The binder covers an exposed strand and neighbouring loops on an LVIVD repeat-containing protein from Flavobacteriaceae, a surface that mixes hydrophobic side chains with lysines.

Target sequence: MKKPTYKVILLLMTLLLNACIWNTVDDDIIEPGFQQPQQYEAVTMLISEFENSTALLPAEPITETGKIYVKDGFLFINRPNKGFHVFDNSNPSAPVNLAFLKVLGSSDLSIKNEVLYINNATDLIAVKPNFANNTIEITKRISNTFPELAPPNNCCYHNTPANEIIINWILTE

Starting 72-residue minibinder: MRRKLRSAPSPYETKFGVIKVGQELVYDDPDDPDIEHEGRIIRILVDVDDPNIIYFVVDNNGEEAVIRINFA

This is the structural model for those sequences.
């Protein structure tokens, strides 16, 4: 009369073993004790200086490039975490490297009604450039719209003081 | 007169710097400039008669678009 019960117990033990195996496999992937120097280090600045750092600069040679933005007769080419190269591309026979729009911690740009909306590290800014005068107007800043700028592959950590902001991550030597 | 286009190599040197297949491109919807699209360059096409006239074939989530980056 008791032999059917041991079959149920054996089945339950088999189910428990399977659950333990799944948990054990997930926990064993990480090797403890691997400590390497951080591959990247944060570049920071005072928030007060950061908020005043956006500017329209003379055209710069293109080096490191990010996303390309095509808008009417303009081309914007991101220089990651530095800003955007601006080209007047209205004449296909004579494209002009017009300016460099400095926006620290920038990677994305959108354009609506001649206003540039750009991530400025953790902030969203609205910028009106004036290429005739080489000036800009920041018409709006929405603070803390984006997370703190992350390092490549989340490799690295920085304990950022409350009065500072991360604007870049650079490869350590 | 129809333009004759050729495939350019990647990387390709232009007056806008070096452009590569795999690079991301943001462009306006042809019917609504308030709508932006983002795609990845899969081919670079150049006008045979004017090498400054460049088109990108862009893959936007499985839909192809051809974007001219020079305007008259």
């Amino acid at each position: 009369m008791k032999k059917p019960t041991y079959k149920v117990i054996l089945l339950l033990m088999t189910l428990l073993l399977n659950a333990c195996i799944w948990n054990t496999v997930d926990d064993d992937i990480i090797e403890p004790g691997f400590q390497q120097p951080q591959q990247y280090e944060a570049v920071t600045m005072l928030i007060s200086e950061f908020e005043n750092s956006t500017a329209l600069l003379p055209a710069e040679p293109i080096t490191e490039t990010g996303k390309i933005y095509v808008k009417d007769g303009f081309l914007f080419i991101n220089r990651p975490n530095k800003g955007f190269h601006v080209f007047d591309n209205s004449n296909p026979s004579a494209p002009v490297n017009l300016a460099f729009l400095k926006v620290l911690g920038s990677s994305d740009l959108s354009i609506k009604n001649e206003v540039l909306y750009i991530n400025n590290a953790t902030d969203l800014i609205a910028v009106k450039p004036n290429f005739a005068n080489n000036t800009i107007e920041i018409t709006k800043r929405i603070s803390n719209t984006f997370p703190e700028l992350a390092p490549p592959n989340n490799c690295c950590y920085h304990n950022t003081p409350a009065n500072e902001i991360i604007i870049n991550w650079i490869l350590t030597e | 007169m129809r333009r004759k286009l050729r495939s350019a190599p990647s990387p390709y040197e232009t007056k806008f710097g070096v452009i590569k297949v795999g690079q991301e491109l943001v462009y306006d919807d042809p019917d609504d400039p308030d709508i932006e699209h983002e795609g990845r360059i899969i081919r670079i096409l150049v006008d045979v008669d004017d090498p400054n006239i460049i088109y990108f074939v862009v893959d936007n989530n499985g839909e192809e678009a051809v974007i001219r980056i020079n305007f008259a």

All structures and outcomes here are model predictions, so experiments might show something different. Each step mutates the incumbent, the best binder so far.

## Step 1: Positions 25 and 68

Binder Leu25 rests on target Ile68 and Val70, and binder Arg68 grazes target Pro92. Does binding go up, down or stay flat with leucine 25 to arginine and arginine 68 to alanine?

Result: Predicted binding goes sharply down, and no reliable pose emerges. A charge on that hydrophobic patch is probably costly, though neither mutation is isolated.

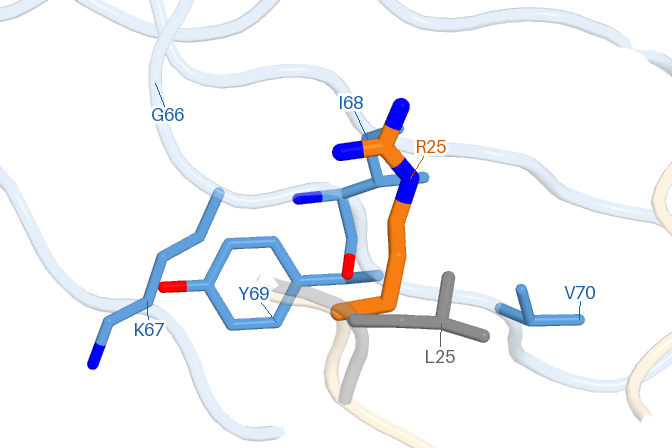
Leucine 25 (gray) to arginine (orange), overlaid on the earlier pose, with target Ile68 and Val70 (blue). Each close-up shows one of several predicted models, with close polar atoms joined by dashes; the description keeps to bonds found in a majority of the models.

## Step 2: Position 26

Binder Val26 lies against target Tyr69 and forms backbone hydrogen bonds with target Ile68 and Val70. True or false: valine 26 to methionine costs some binding?

Result: True, the model predicts a loss and cannot place the binder confidently. Valine's short, branched side chain may better support the paired strands.

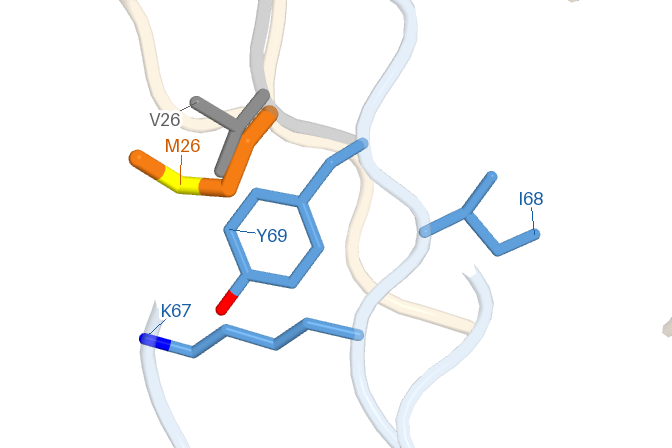
Valine 26 to methionine, with target Lys67, Ile68 and Tyr69.

## Step 3: Positions 24, 26 and 52

Binder Glu24 and Val26 pair with the target strand, touching its Lys67 and Tyr69, while binder Asn52 brushes target Pro92. Would binding suffer with glutamate 24 to isoleucine, valine 26 to tryptophan and asparagine 52 to phenylalanine?

Result: Yes, predicted binding suffers badly, with no dependable pose. Bulk at position 26 is one plausible cause.

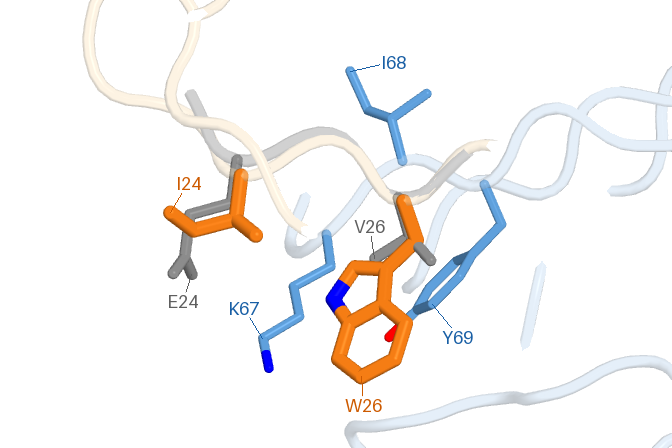
Valine 26 to tryptophan and glutamate 24 to isoleucine, with target Lys67 and Tyr69.

## Step 4: Positions 19, 23 and 69

Binder Ile19 and Gln23 touch target Ile68, and binder Ile69 meets target Val70 and Leu75. Is binding better, worse or the same with isoleucine 19 to aspartate, glutamine 23 to valine and isoleucine 69 to tyrosine?

Result: Far worse in the prediction, and the pose is uncertain. The hydrophobic surface may reject the charge, the large ring, or both.

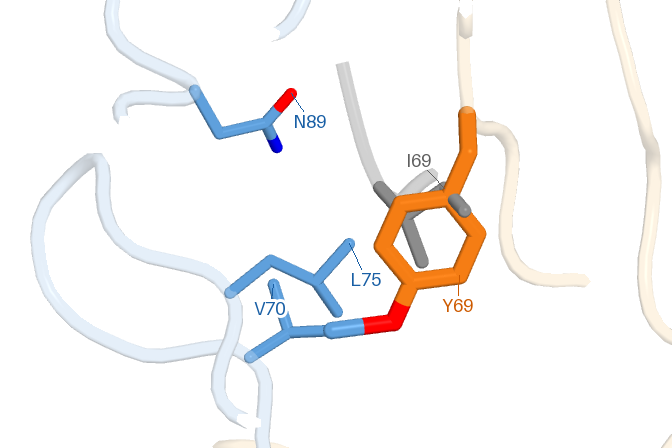
Isoleucine 69 to tyrosine, with target Val70, Leu75 and Asn89.

## Step 5: Positions 16 and 69

Binder Phe16 nestles among target Leu75, Phe87, Asn89 and Pro95, sharing Leu75 with binder Ile69. Should we worry about phenylalanine 16 to tyrosine with isoleucine 69 to leucine?

Result: No, modelled binding hardly changes, and the incumbent stays. The tyrosine adds a hydrogen bond to target Asn89 while the leucine loses target Val70, possibly an even trade.

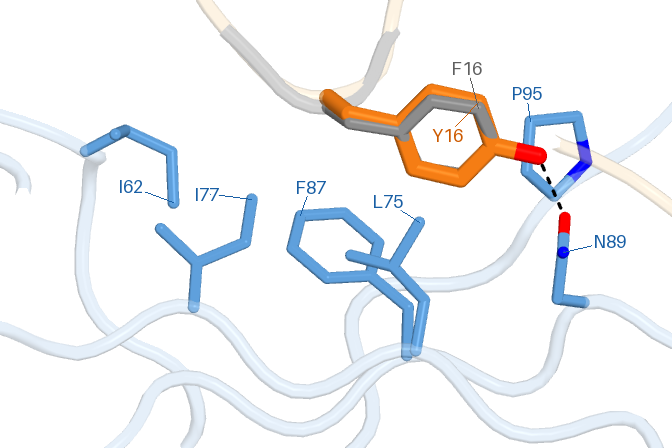
Phenylalanine 16 to tyrosine, with target Leu75, Phe87, Asn89 and Pro95.

## Step 6: Positions 34 and 72

Binder Asp34 just reaches target Lys112, and binder Ala72 skims target Ser90 and Pro92. Up, down or flat for aspartate 34 to tyrosine with alanine 72 to phenylalanine?

Result: Computed binding goes down. The tyrosine's backbone bonds to target Lys112 and the phenylalanine meets target Asp72, perhaps a poor partner for a nonpolar ring. Binder Pro33 also loses its hydrogen bond to target Lys71.

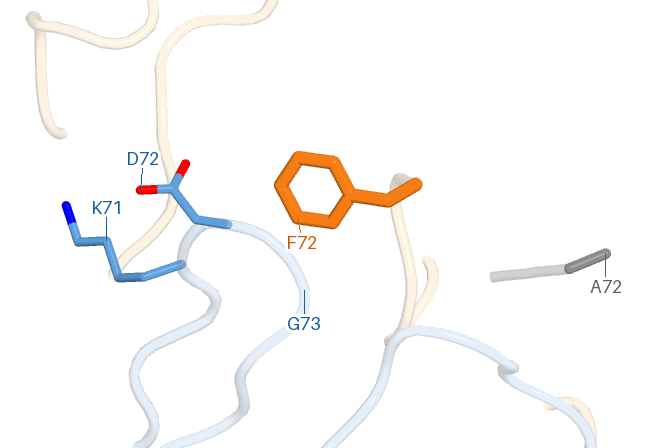
Alanine 72 to phenylalanine, old binder overlaid on the new pose, with target Lys71 and Asp72.

## Step 7: Position 25

Binder Leu25 spans target Ile68 and Val70. True or false: leucine 25 to methionine costs binding?

Result: False, predicted binding is retained, and the incumbent stands. Methionine keeps only target Ile68, and the pose shifts, bringing binder Phe16 onto target Ile62. Staying hydrophobic may be enough here.

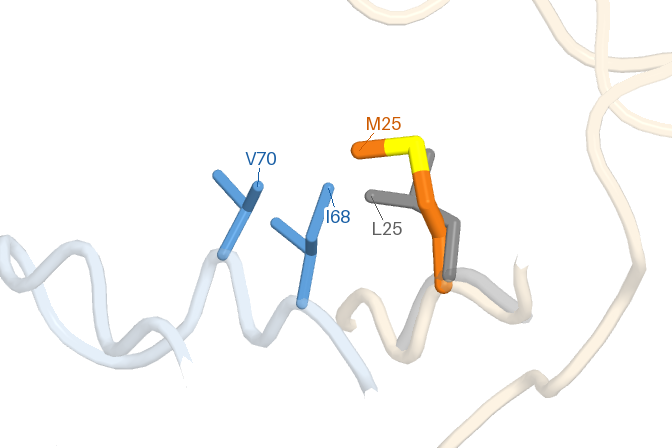
Leucine 25 to methionine, old binder overlaid on the new pose, with target Ile68 and Val70.

## Step 8: Positions 23 and 71

Binder Gln23 touches target Ile68 and bonds to the backbone of target Gly66, while binder Phe71 leans on target Asp72. Would binding suffer with glutamine 23 to threonine and phenylalanine 71 to leucine?

Result: No, predicted binding improves, and both mutations enter the incumbent. Threonine keeps target Ile68, leucine has no lasting contact, and binder Val18 gains a hydrogen bond to target Thr65. Threonine's preference for strands may help, as may removing a ring from beside an acid.

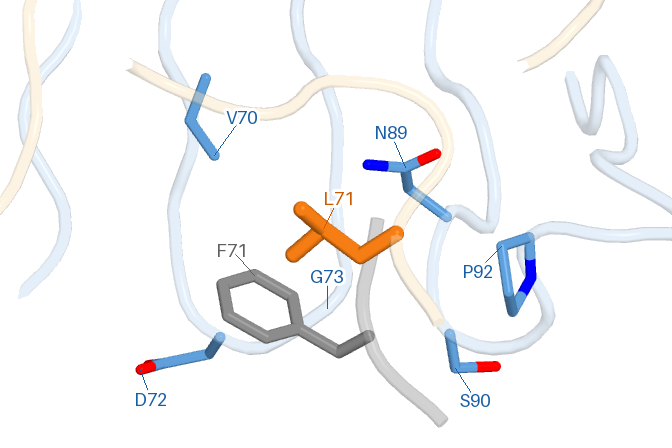
Phenylalanine 71 to leucine, with target Val70, Asp72 and Asn89.

## Step 9: Positions 26, 67 and 71

Binder Val26 sits on target Tyr69, binder Ile67 grazes target Val70, and binder Leu71 lacks a stable partner. Better, worse or the same with valine 26 to phenylalanine, isoleucine 67 to leucine and leucine 71 to threonine?

Result: Worse, the model predicts. The strands stay paired, but the new ring reaches target Lys67, which loses its salt bridge to binder Glu38. The ring may disturb that lysine, though the other mutations could contribute.

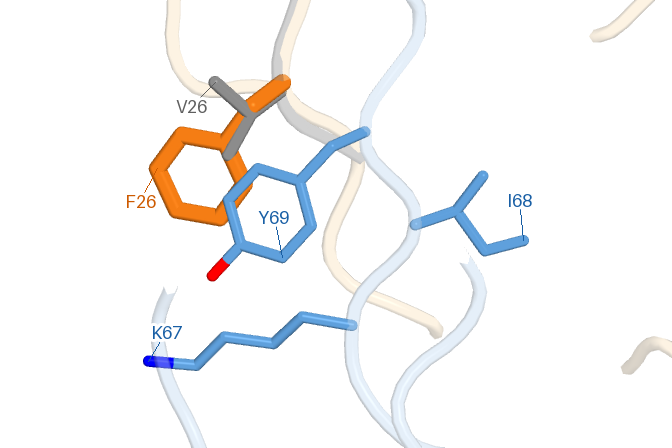
Valine 26 to phenylalanine, with target Lys67 and Tyr69.

## Step 10: Positions 23, 54 and 71

Binder Thr23 touches target Ile68, whereas binder Ile54 and Leu71 make no persistent contact. Are threonine 23 to histidine, isoleucine 54 to valine and leucine 71 to phenylalanine cause for worry?

Result: Yes, binding is predicted to worsen. Histidine adds hydrogen bonds to the backbone of target Thr65 and Gly66, so the contacts do not explain the loss.

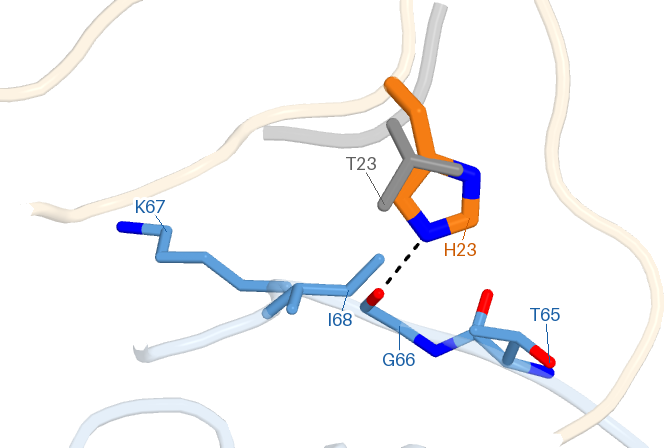
Threonine 23 to histidine, with target Thr65, Gly66 and Ile68.

## Step 11: Position 24

In the incumbent, Glu24 forms a salt bridge with target Lys67. Up, down or flat for glutamate 24 to leucine?

Result: Predicted binding is flat, and the mutation is not adopted. Leucine still lies along the lysine and keeps the backbone pairing, suggesting this salt bridge is dispensable.

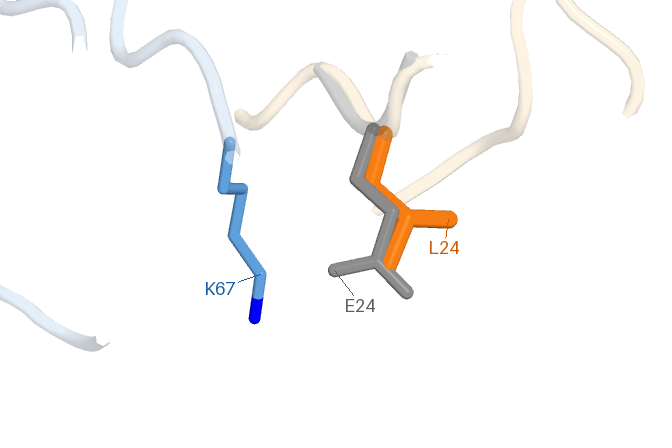
Glutamate 24 to leucine, old binder overlaid on the new pose, with target Lys67.

## Step 12: Position 69

Binder Ile69 presses against target Leu75. True or false: isoleucine 69 to valine costs binding?

Result: False, the model predicts a gain, and valine is carried forward. It keeps that contact, while binder Asn70 gains hydrogen bonds to the backbone of target Asn89 and Asn91. The smaller side chain may let its neighbour settle closer.

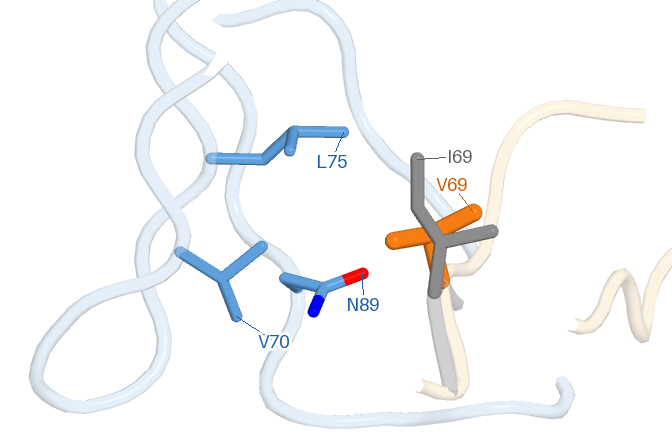
Isoleucine 69 to valine, with target Val70, Leu75 and Asn89.

## Step 13: Positions 6, 24 and 50

Binder Glu24 pairs with target Lys67, while binder Arg6 and Asp50 have no regular target partner. Would binding suffer with arginine 6 to tyrosine, glutamate 24 to leucine and aspartate 50 to asparagine?

Result: No, computed binding improves, and all three join the incumbent. Binder Asn50 brushes target Pro92, binder Asn52 bonds to that proline's backbone, and binder Phe16 reaches target Val96. The leucine alone was neutral earlier, so the gain probably involves the other mutations or the changed context.

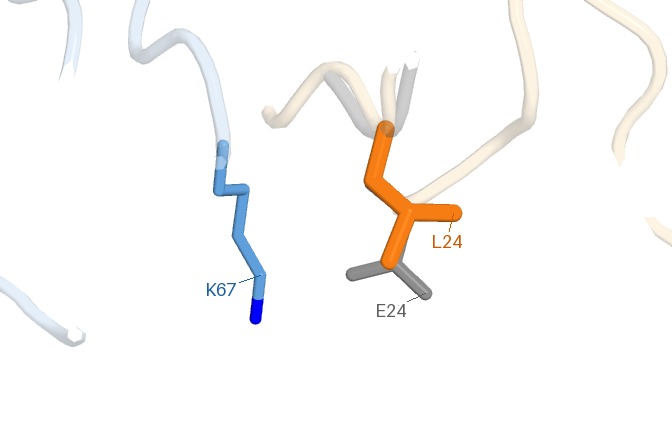
Glutamate 24 to leucine, with target Lys67.

## Step 14: Positions 4, 37 and 52

Binder Asn52 bonds to target Pro92 and touches target Pro95; binder Lys4 and His37 lack steady contacts. Better, worse or the same with lysine 4 to glutamate, histidine 37 to arginine and asparagine 52 to serine?

Result: Predicted binding is worse. Serine keeps target Pro95 but loses the hydrogen bond, perhaps being too short. That could explain part of the decline.

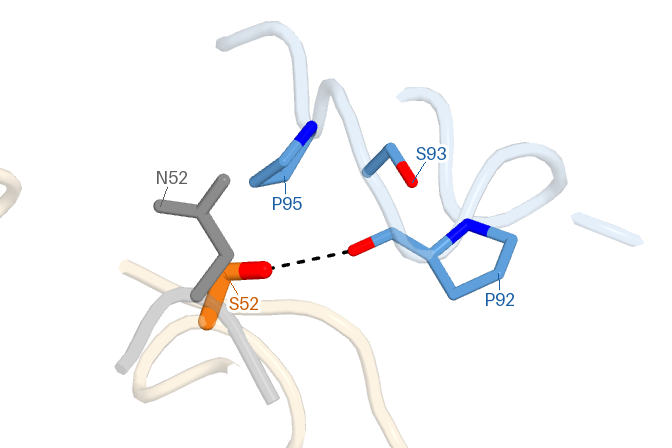
Asparagine 52 to serine, with target Pro92, Ser93 and Pro95.

## Step 15: Positions 24, 68 and 70

Binder Leu24 touches target Lys67. Binder Asn70 bonds to target Asn89 and rests on target Pro92, both grazed by binder Arg68. Should leucine 24 to isoleucine, arginine 68 to serine and asparagine 70 to aspartate worry us?

Result: Yes, binding is predicted to worsen greatly. Isoleucine keeps its contacts, but the bonds to target Asn89 vanish, and binder Phe16 loses its backbone bond to target Ile62. One likely factor is that aspartate's side chain cannot donate a hydrogen bond.

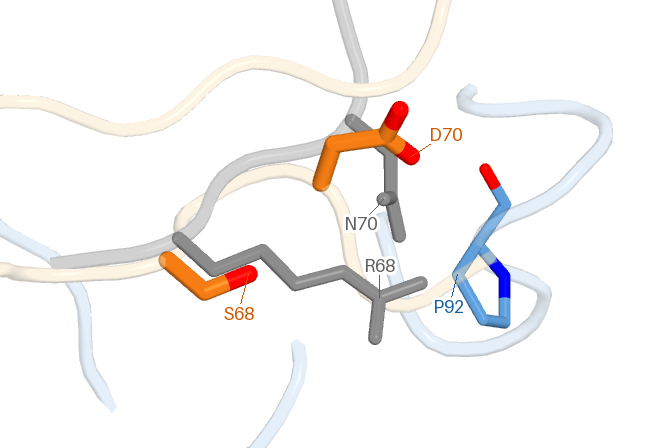
Asparagine 70 to aspartate and arginine 68 to serine, old binder overlaid on the new pose, with target Pro92.

## Step 16: Position 34

Binder Asp34 sits in a loop, now without a consistent target contact. Up, down or flat for aspartate 34 to serine?

Result: Flat in the model, so the incumbent remains. Serine is equally unengaged, which probably explains the tolerance.

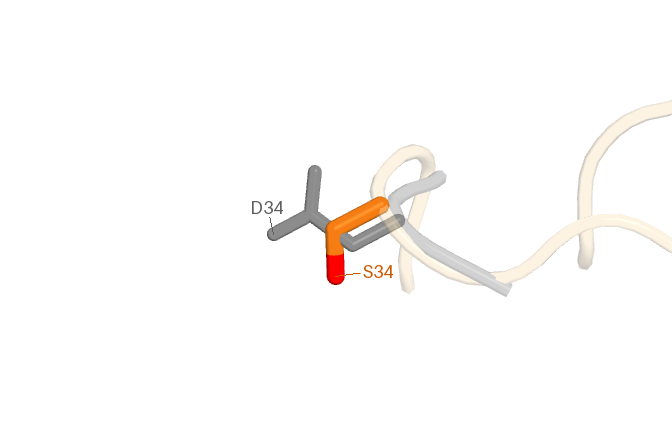
Aspartate 34 to serine, with no target residue near enough to draw.

## Step 17: Positions 37, 53 and 66

Binder Ile53 touches target Pro92, while binder His37 and Val66 have no firm contacts. True or false: histidine 37 to arginine, isoleucine 53 to threonine and valine 66 to alanine cost binding?

Result: False, predicted binding holds, and the incumbent is unchanged. Threonine loses the proline, but a new hydrogen bond from binder Asn52 to target Ser93 may compensate.

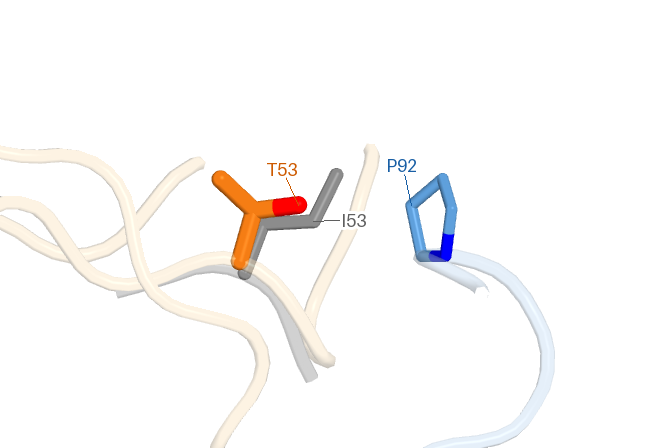
Isoleucine 53 to threonine, with target Pro92.

## What this target wants

The best design combines the mutations of steps 8, 12 and 13. It is predicted to bind far better than the start, with a confidently modelled interface.

Final sequence: MRRKLYSAPSPYETKFGVIKVGTLLVYDDPDDPDIEHEGRIIRILVDVDNPNIIYFVVDNNGEEAVIRVNLA

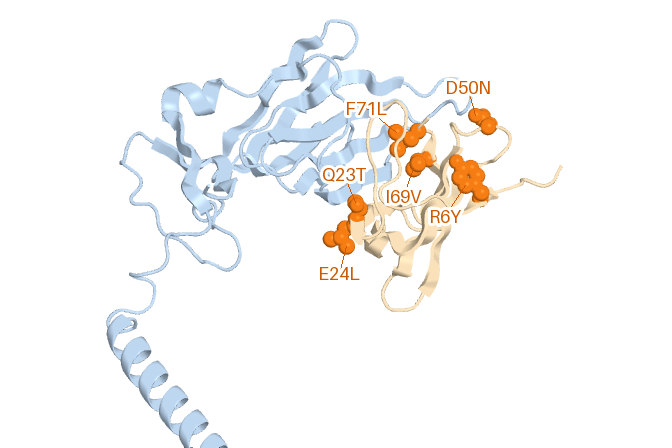
The final complex, target pale blue and binder pale orange, with side chains changed from the start as orange spheres.

The predictions favor a binder strand whose positions 24 and 26 pair with the backbone of target Ile68 and Val70. Along it they favor threonine at 23 (never tested alone), leucine or glutamate at 24, a hydrophobic residue at 25 and compact valine at 26. Binder Asp28 and Glu38, never mutated, form salt bridges with target Lys71 and Lys67.

Elsewhere on the binder, they favor an aromatic ring at 16, small hydrophobic valine at 69, and asparagines at 52 and 70 that bond to the backbone of the target's loop. They argue against larger residues at 26 and, from combined mutations only, against charge at 19, 25 or 70 and a bulky ring at 69.